# A minibinder for a sigma-70 family RNA polymerase sigma factor

The starting design was a 77-residue minibinder with a helix near each end and four strands between them. It had no reliable predicted placement on its target, a sigma-70 family RNA polymerase sigma factor from the Terrabacteria group.

Target sequence: MGVRLPAFQTLVDAHWRDVARLAHALAGPVDGDDVAQQAWTQALAAYPSLRSSTNLRGWLLTITHRCAMDVHRGRARRAVPHDDPAALTSGPAAPAADATLPDGPLWSSVAALPPRQREAVVLKYVADLDHPTIAAALGTSPAMSRRLVSDALATLRKDLP

Starting binder sequence: SLVDQILDAIERADDPSSPPRQYRIRDADGNVIARINIVGDVAIIFKSPGRGEYRVFQRTDREAIREFLERLLREYQ

Predicted structure:
Amino acid sequence: MGVRLPAFQTLVDAHWRDVARLAHALAGPVDGDDVAQQAWTQALAAYPSLRSSTNLRGWLLTITHRCAMDVHRGRARRAVPHDDPAALTSGPAAPAADATLPDGPLWSSVAALPPRQREAVVLKYVADLDHPTIAAALGTSPAMSRRLVSDALATLRKDLP
Amino acid sequence: SLVDQILDAIERADDPSSPPRQYRIRDADGNVIARINIVGDVAIIFKSPGRGEYRVFQRTDREAIREFLERLLREYQ
Repeated sequence: MGVRLPAFQTLVDAHWRDVARLAHALAGPVDGDDVAQQAWTQALAAYPSLRSSTNLRGWLLTITHRCAMDVHRGRARRAVPHDDPAALTSGPAAPAADATLPDGPLWSSVAALPPRQREAVVLKYVADLDHPTIAAALGTSPAMSRRLVSDALATLRKDLP
Repeated sequence: SLVDQILDAIERADDPSSPPRQYRIRDADGNVIARINIVGDVAIIFKSPGRGEYRVFQRTDREAIREFLERLLREYQ
């Protein structure tokens, strides 16, 4: 099925906050920018061959999740960029990033969840994905995705006052 | 100039023997202030940490990329 896709810049403009937010939620503030960068690289490479435009946001966020899991497995580090440009002359620090990231006591509890529960609850509530999309990203069923989120929420209720 | 070095690197990225397809731009303290990805004939350039401005360029559009990099780098002067 061939489709007419929007210009890639349009996709970037629409979804950069979502990608950045998910990347940082899954990989943390140190690795999150690298995950986002890799996710956009993979998305750009795959975009000309994409057969459906009905859920571009879900598609991007699924790629972002995969990139984040590759960092945890150490595979993304084999692609650590060569730093060719000379250091920029020092100047004032840029203001903090625009994307809102989870933090505080709830984030600490989320970070402590078993890995698949943490992934599922982040995909559900940070990325706002439906269970079929979460299931595809995790390589499981929508029923299991619902269970993982349910188990994560039960644990979070126990850990919060 | 740093901008000219970046432009030259972007222009030459499709050579199999050339430098990697991902670059980080650092301030004098070593903090990453921007990242560049090159995919085929296209470059994506974005600010760090997560400052949101992502721009997609044809790799050969040297003047458009220069204008963007010069604006980006002025934030650090």

All structures and binding outcomes described here came from computation, and none was measured. Each variant was built on the working design, the best one up to that point, and compared with it.

## 1. Binder positions 20, 51 and 54

The first variant had asparagine in place of Pro20 and serine in place of Arg51, both in loops, and arginine in place of Tyr54 on the fourth strand. It came out behind in the prediction. Neither it nor the starting design settled convincingly on the target, so no contacts could explain the difference, and the mutations were dropped.

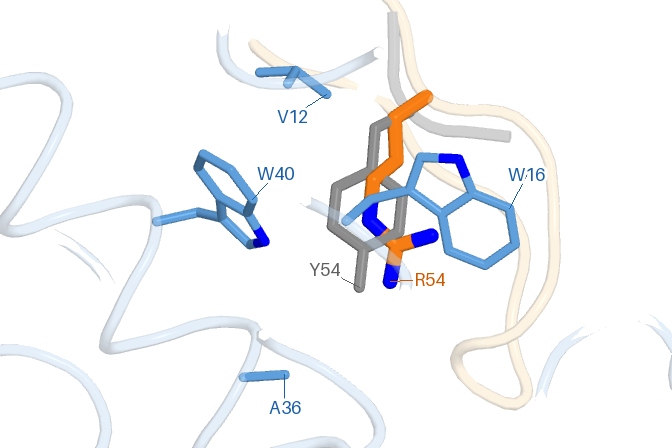
Arginine in place of binder Tyr54 with target Val12, Trp16 and Trp40, showing the old side chain in gray, the new one in orange and target residues in blue. Here and below, any dashes link polar atoms that lie close in one sampled model; only those that persist from model to model count as bonds in the text.

## 2. Binder positions 26, 46 and 49

Lysine in place of Arg26 on the first strand was combined with valine in place of both Phe46, on the third strand, and the loop residue Pro49. The prediction put this variant behind. It gave up an aromatic ring and a rigid proline, but its placement was too uncertain to tell whether either mattered.

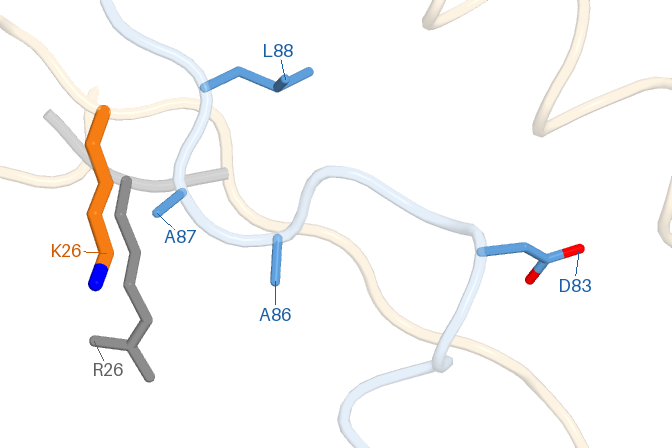
Lysine in place of binder Arg26, with target Asp83, Ala87 and Leu88.

## 3. Binder positions 20, 24 and 55

Tyrosine went in place of the loop residue Pro20, phenylalanine in place of Arg24 on the first strand, and leucine in place of Arg55 on the fourth. This variant also finished behind in the prediction. Trading charged side chains for hydrophobic ones yielded no defined interface, and the starting design stood.

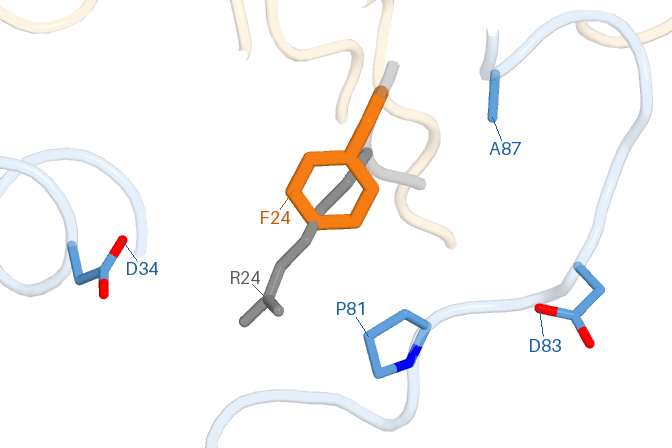
Phenylalanine in place of binder Arg24, with target Asp34, Pro81 and Asp83.

## 4. Binder position 50

With glutamate in place of Gly50, the binder fell behind in the prediction. Glycine allows loop conformations that other residues find costly, which may have mattered, but there was no dependable model of the complex to check this against.

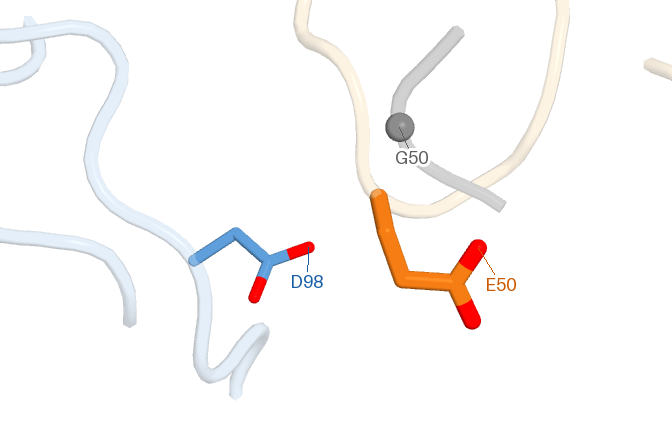
Glutamate in place of binder Gly50 with target Asp98, the old binder superimposed on the new pose.

## 5. Binder positions 23, 50 and 56

This variant carried valine in place of Tyr23 on the first strand, arginine in place of the loop residue Gly50, and isoleucine in place of Val56 on the fourth strand. It trailed in the prediction, again with no clear binding mode. Both variants lacking Gly50 had now lost ground, though here the other mutations could have been responsible.

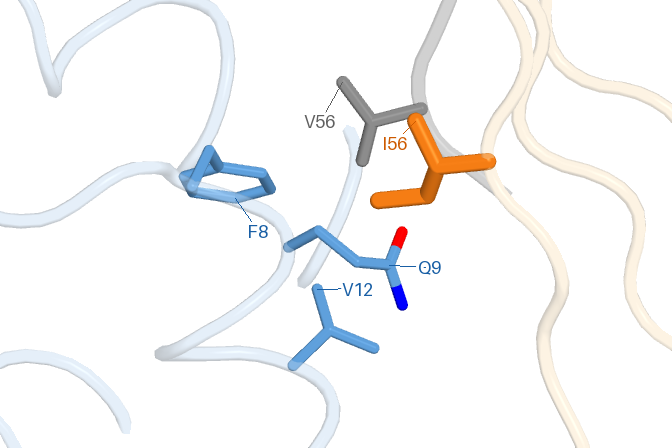
Isoleucine in place of binder Val56, with target Phe8, Gln9 and Val12.

## 6. Binder position 17

Arginine in place of Ser17, in the loop after the first helix, came out about level in the prediction. The long, positive side chain did not give the binder a definite site, and serine stayed.

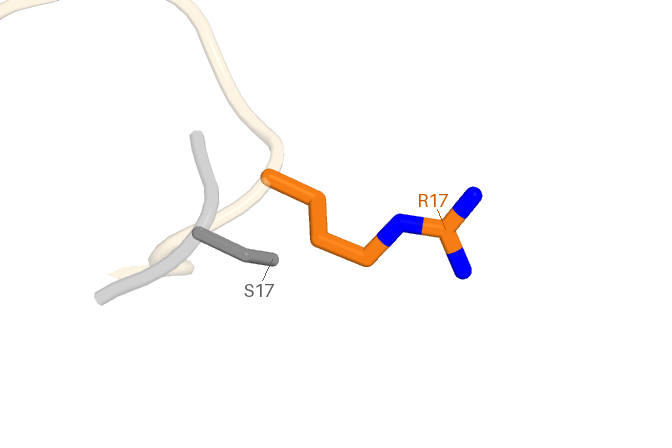
Arginine in place of binder Ser17, the old binder superimposed on the new pose, with no target residue near enough to draw.

## 7. Binder position 35

Glutamate in place of Arg35 left the binder behind in the prediction. The mutation reversed a charge on the second strand, but with the binder's position unresolved, the loss could not be tied to any target residue. It was discarded.

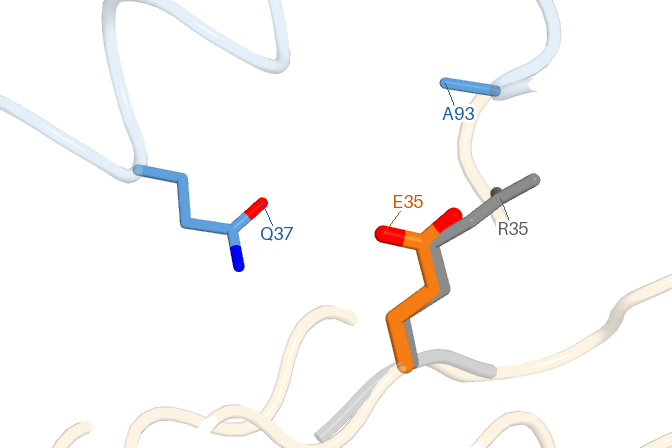
Glutamate in place of binder Arg35 with target Gln37 and Ala93, the old binder superimposed on the new pose.

## 8. Binder positions 28, 35 and 73

Next came glutamate in place of the loop residue Ala28, isoleucine in place of Arg35 on the second strand, and arginine in place of Leu73 in the second helix. The combination came out behind in the prediction. Each mutation added or removed a charge, but no trustworthy interface emerged to separate their effects.

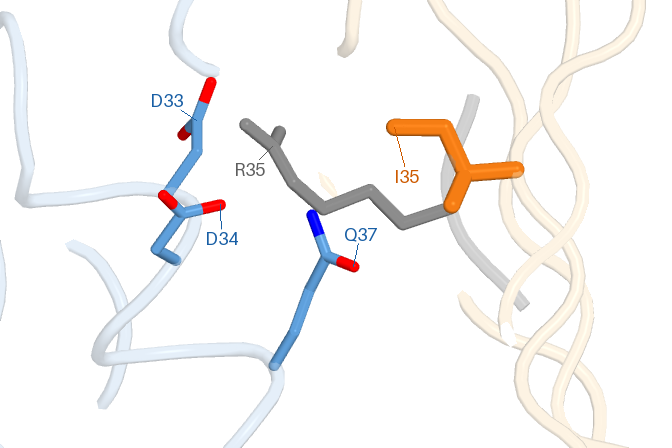
Isoleucine in place of binder Arg35, with target Asp33, Asp34 and Gln37.

## 9. Binder positions 20, 48 and 55

Isoleucine in place of Pro20 and asparagine in place of Ser48, both in loops, accompanied glutamate in place of Arg55 on the fourth strand. The prediction placed them behind the starting design, with no reliable contacts to say why. Every variant lacking Pro20 had slipped, but that position was never changed alone.

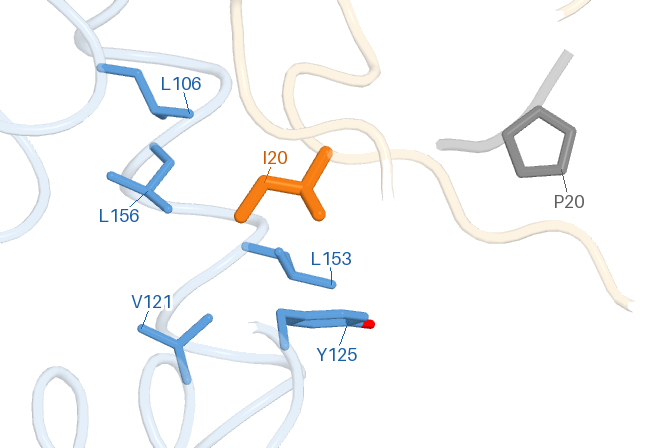
Isoleucine in place of binder Pro20 with target Leu106, Val121 and Tyr125, the old binder superimposed on the new pose.

## 10. Binder position 39

Phenylalanine in place of Val39, on the second strand, came out behind in the prediction. The larger ring offered more hydrophobic surface, yet the binder still found no settled position, leaving the loss unexplained. Valine was retained.

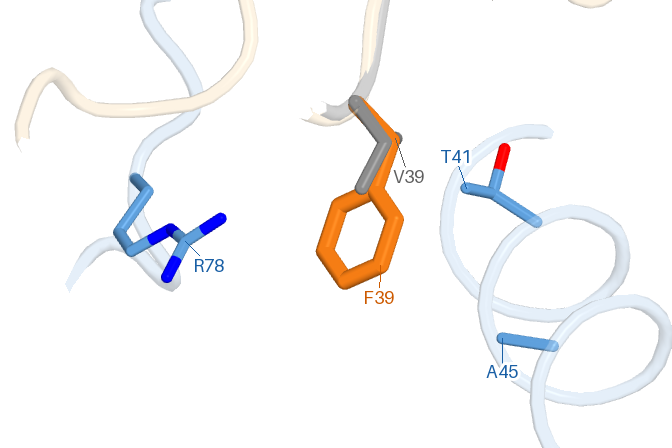
Phenylalanine in place of binder Val39 with target Thr41, Ala45 and Arg78, the old binder superimposed on the new pose.

## 11. Binder positions 28, 35 and 54

Arginine in place of the loop residue Ala28 was tried with tyrosine in place of Arg35 on the second strand and methionine in place of Tyr54 on the fourth. This variant came out ahead in the prediction and became the working design.

For the first time, the model placed the binder with confidence. Binder Arg28 hydrogen-bonded to target Leu88, main chain to main chain, and rested against target Thr89. Binder Tyr35 lay against Asp34 and Gln37 on a target helix, while binder Met54 packed against target Val12 and Trp40. A flat ring can cover polar side chains, and a flexible methionine can mold itself to a hydrophobic patch. Both were plausible contributions, but the credit belonged to the set.

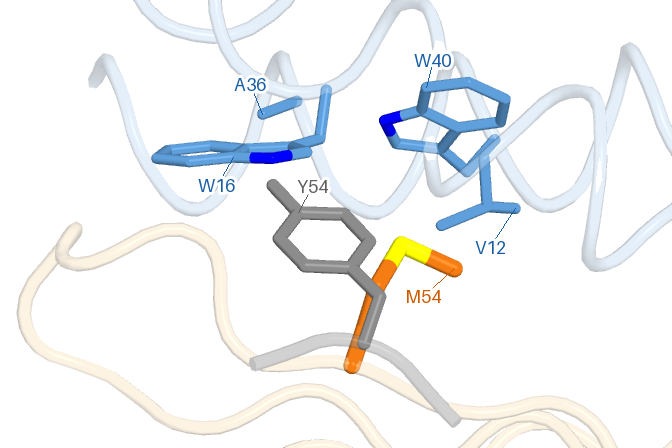
Methionine in place of binder Tyr54, with target Val12, Trp16, Ala36 and Trp40.

## 12. Binder position 17

Arginine in place of Ser17 was tried on the new working design, and the prediction was essentially a tie. Neither side chain kept any lasting contact with the target. Elsewhere, binder Arg51 gained packing against target Trp16 and a salt bridge to target Asp98, but also approached the target's own Arg17. Attraction and repulsion may have offset each other. The mutation was not kept.

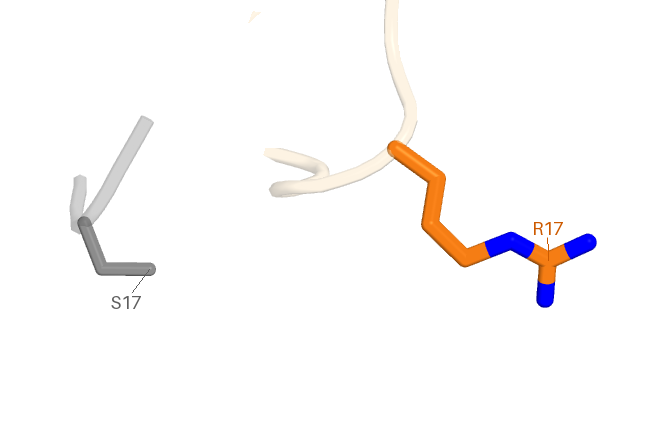
Arginine in place of binder Ser17, the old binder overlaid on the new pose, with no target residue within drawing range.

## 13. Binder position 44

Leucine in place of Ile44, on the third strand, moved the binder ahead in the prediction. The isoleucine had packed against the target's Leu44, and the leucine kept that contact while also reaching target Trp40. The two side chains are isomers, but leucine branches farther from the backbone, which probably suited the shape of this hydrophobic patch. Although binder Leu2 lost its contact with target Leu88, the mutation was carried forward.

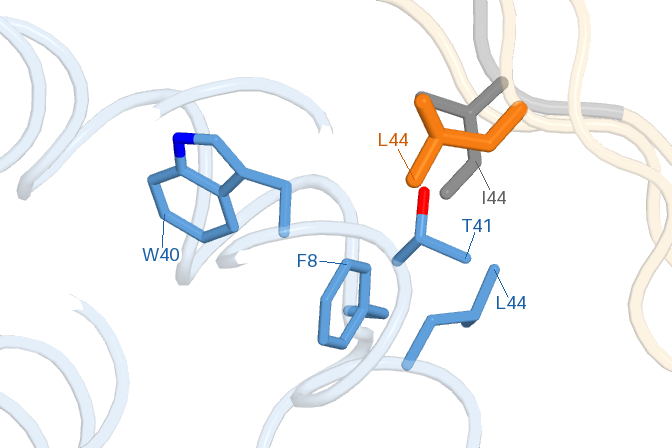
Leucine in place of binder Ile44, with target Phe8, Trp40, Thr41 and Leu44.

## 14. Binder position 73

With methionine in place of Leu73 in the second helix, the variant dropped behind in the prediction. The leucine had packed against target Leu88, whereas the methionine held no consistent contact. A compact, branched side chain seemingly met that neighbor better than a more mobile one, and Leu73 stayed.

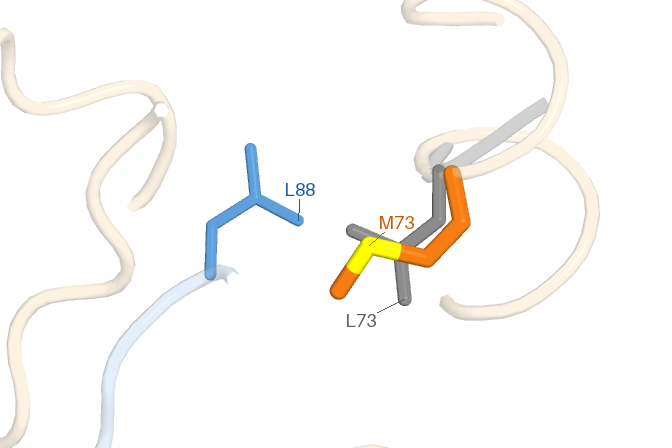
Methionine in place of binder Leu73 with target Leu88, the old binder superimposed on the new pose.

## 15. Binder positions 21, 22 and 52

Isoleucine went in place of both Arg21, in a loop, and Gln22, on the first strand, with aspartate in place of Gly52 on the fourth. The variant came out behind in the prediction.

Binder Arg21 had formed a salt bridge with target Asp83, and its replacement found no regular partner. Binder Gln22 had hydrogen-bonded to target Gln37 and leaned on target His82, while Ile22 only packed against Gln37. Binder position 52 merely grazed target Trp16 either way. The whole binder also shifted: its Pro20 met target Thr41, but its Asn37 stopped packing there, and its Leu44 lost the target's Leu44. Removing polar partnerships was a likely cost, though the mutations could not be judged separately. None was kept.

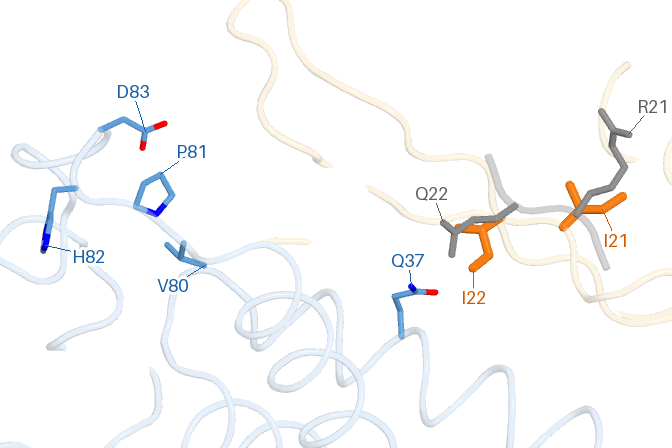
Isoleucine in place of binder Arg21 and Gln22, with target Gln37, His82 and Asp83.

## 16. Binder position 54

Tryptophan in place of Met54, on the fourth strand, came out far behind in the prediction. The methionine had packed against target Val12 and Trp40, with a backbone hydrogen bond to target Gln9. With tryptophan, the binder no longer had a credible placement at all. The site probably could not accommodate a bulky, rigid ring, which would also fit the lack of a settled pose with the original tyrosine. Met54 remained.

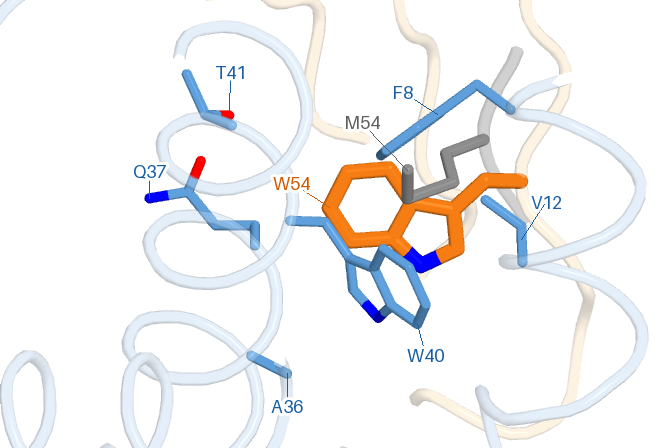
Tryptophan in place of binder Met54, with target Phe8, Val12, Ala36 and Trp40.

## 17. Binder position 46

The prediction was about even for tyrosine in place of Phe46 on the third strand. The ring kept its packing against target Asp33, Ala36 and Gln37, and added contact with Trp40 and a hydrogen bond to Asp33. Binder Tyr76 also reached target Ala94. The new hydrogen bond may only have repaid the cost of taking polar groups out of water. Phenylalanine stayed.

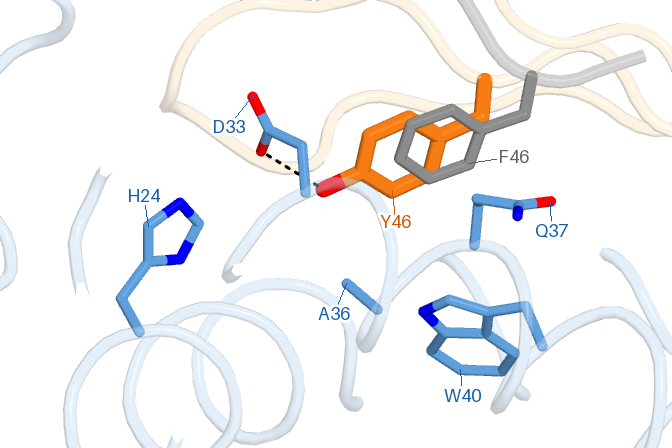
Tyrosine in place of binder Phe46, with target Asp33, Ala36, Gln37 and Trp40.

## 18. Binder positions 17, 24 and 42

Arginine in place of the loop residue Ser17 was combined with lysine in place of Arg24 on the first strand and leucine in place of Val42 on the third. Together they came out ahead in the prediction, and all were carried forward.

Binder Arg17 still had no stable target contact. Binder Lys24 gave up the arginine's salt bridge to target Asp34 and only brushed target Asp84 and Leu88. Binder Leu42 packed against target Leu44, as the valine had. Elsewhere, binder Val56 joined the packing on target Leu44, and binder Tyr76 met target Ala94. Fuller hydrophobic packing may have outweighed the lost salt bridge. Arg17 alone had twice made little difference, pointing toward the other mutations without isolating either.

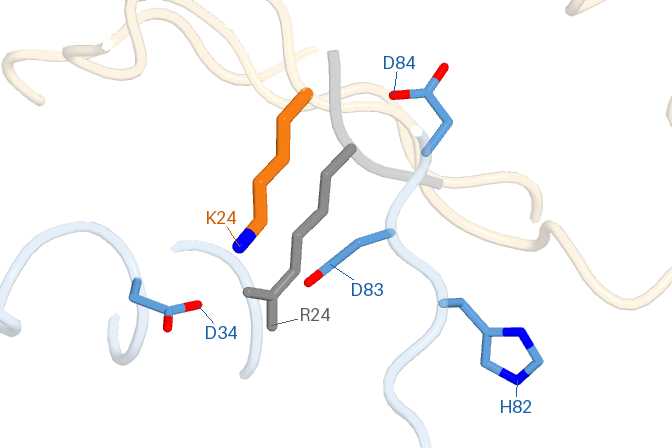
Lysine in place of binder Arg24, with target Asp34, His82, Asp83 and Asp84.

## 19. Binder position 28

Alanine in place of Arg28 restored the original loop residue and left the variant behind in the prediction. The arginine had only skimmed target Thr89 and Gly91, whereas the alanine packed against target Thr89 and Ser90, and binder Leu73 regained contact with target Leu88. These contacts did not explain the loss. Longer-range attraction to the target's acidic residues was one possible reason to prefer arginine, which stayed.

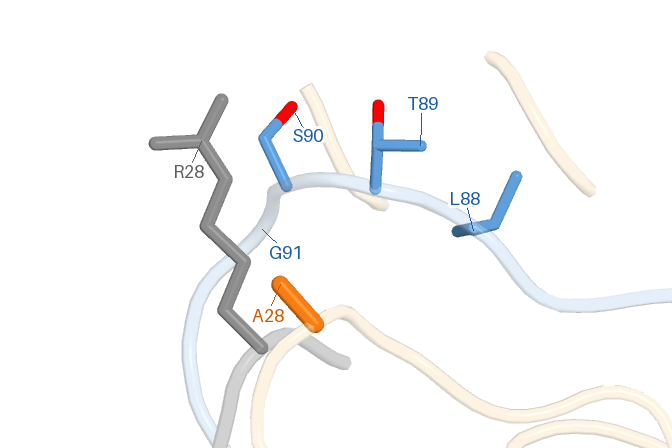
Alanine in place of binder Arg28, with target Leu88, Thr89, Ser90 and Gly91.

## The final design

The best design overall was variant 18, which came out far ahead of the start in the prediction and had a confidently modelled interface. Its mutations were Arg17, Lys24, Arg28, Tyr35, Leu42, Leu44 and Met54.

Final binder sequence: SLVDQILDAIERADDPRSPPRQYKIRDRDGNVIAYINIVGDLALIFKSPGRGEMRVFQRTDREAIREFLERLLREYQ

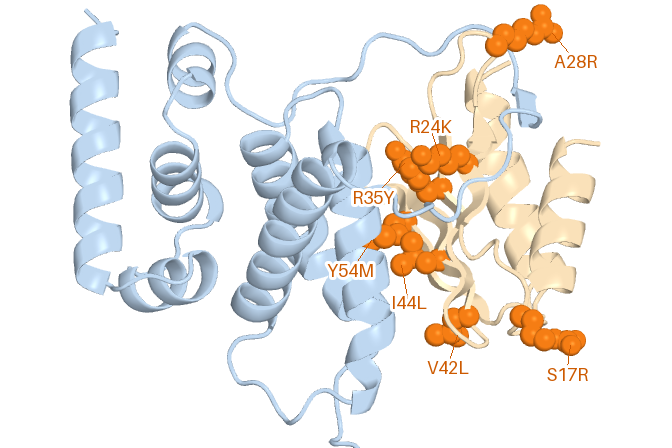
The whole final complex, with the target in pale blue, the binder in pale orange and side chains that differ from the start as orange spheres.

## What this target wants from a binder

The predictions favored well-fitted aliphatic side chains over the helical patch formed by target Phe8, Val12, Trp40, Leu44 and Ala45. Binder Val39, Leu42, Leu44, Met54 and Val56 covered it, with the backbone at 54 and 56 hydrogen-bonding to target Gln9. The clearest preferences were leucine over isoleucine at binder position 44 and methionine over tryptophan at 54.

Along target Asp33, Asp34, Gln37 and Thr41, the favored design combined rings with hydrogen-bonding groups. Binder Tyr35 and Phe46 supplied the packing, with tyrosine doing about as well at 46. Binder Gln22 and Asn37 bonded to target Gln37, Asn37 also to target Thr41, and binder Ser48 and the Gly50 backbone to target Asp33.

The target's strand and adjoining loop, from Leu88 to Ala94, were held partly through the main chain. Binder Arg26 paired backbone to backbone with target Leu88 and Ser90, and binder Asp27 bonded to the backbone of target Ala94. Binder Leu2, Ile25, Asp29 and Tyr76 packed alongside. The predictions also preferred arginine to alanine at binder position 28, and leucine to methionine at 73.

Above all, they argued against a bulky ring at binder position 54 and, less conclusively, against replacing the polar Arg21 and Gln22 with hydrophobic residues. Extra contacts alone did not ensure better predicted binding.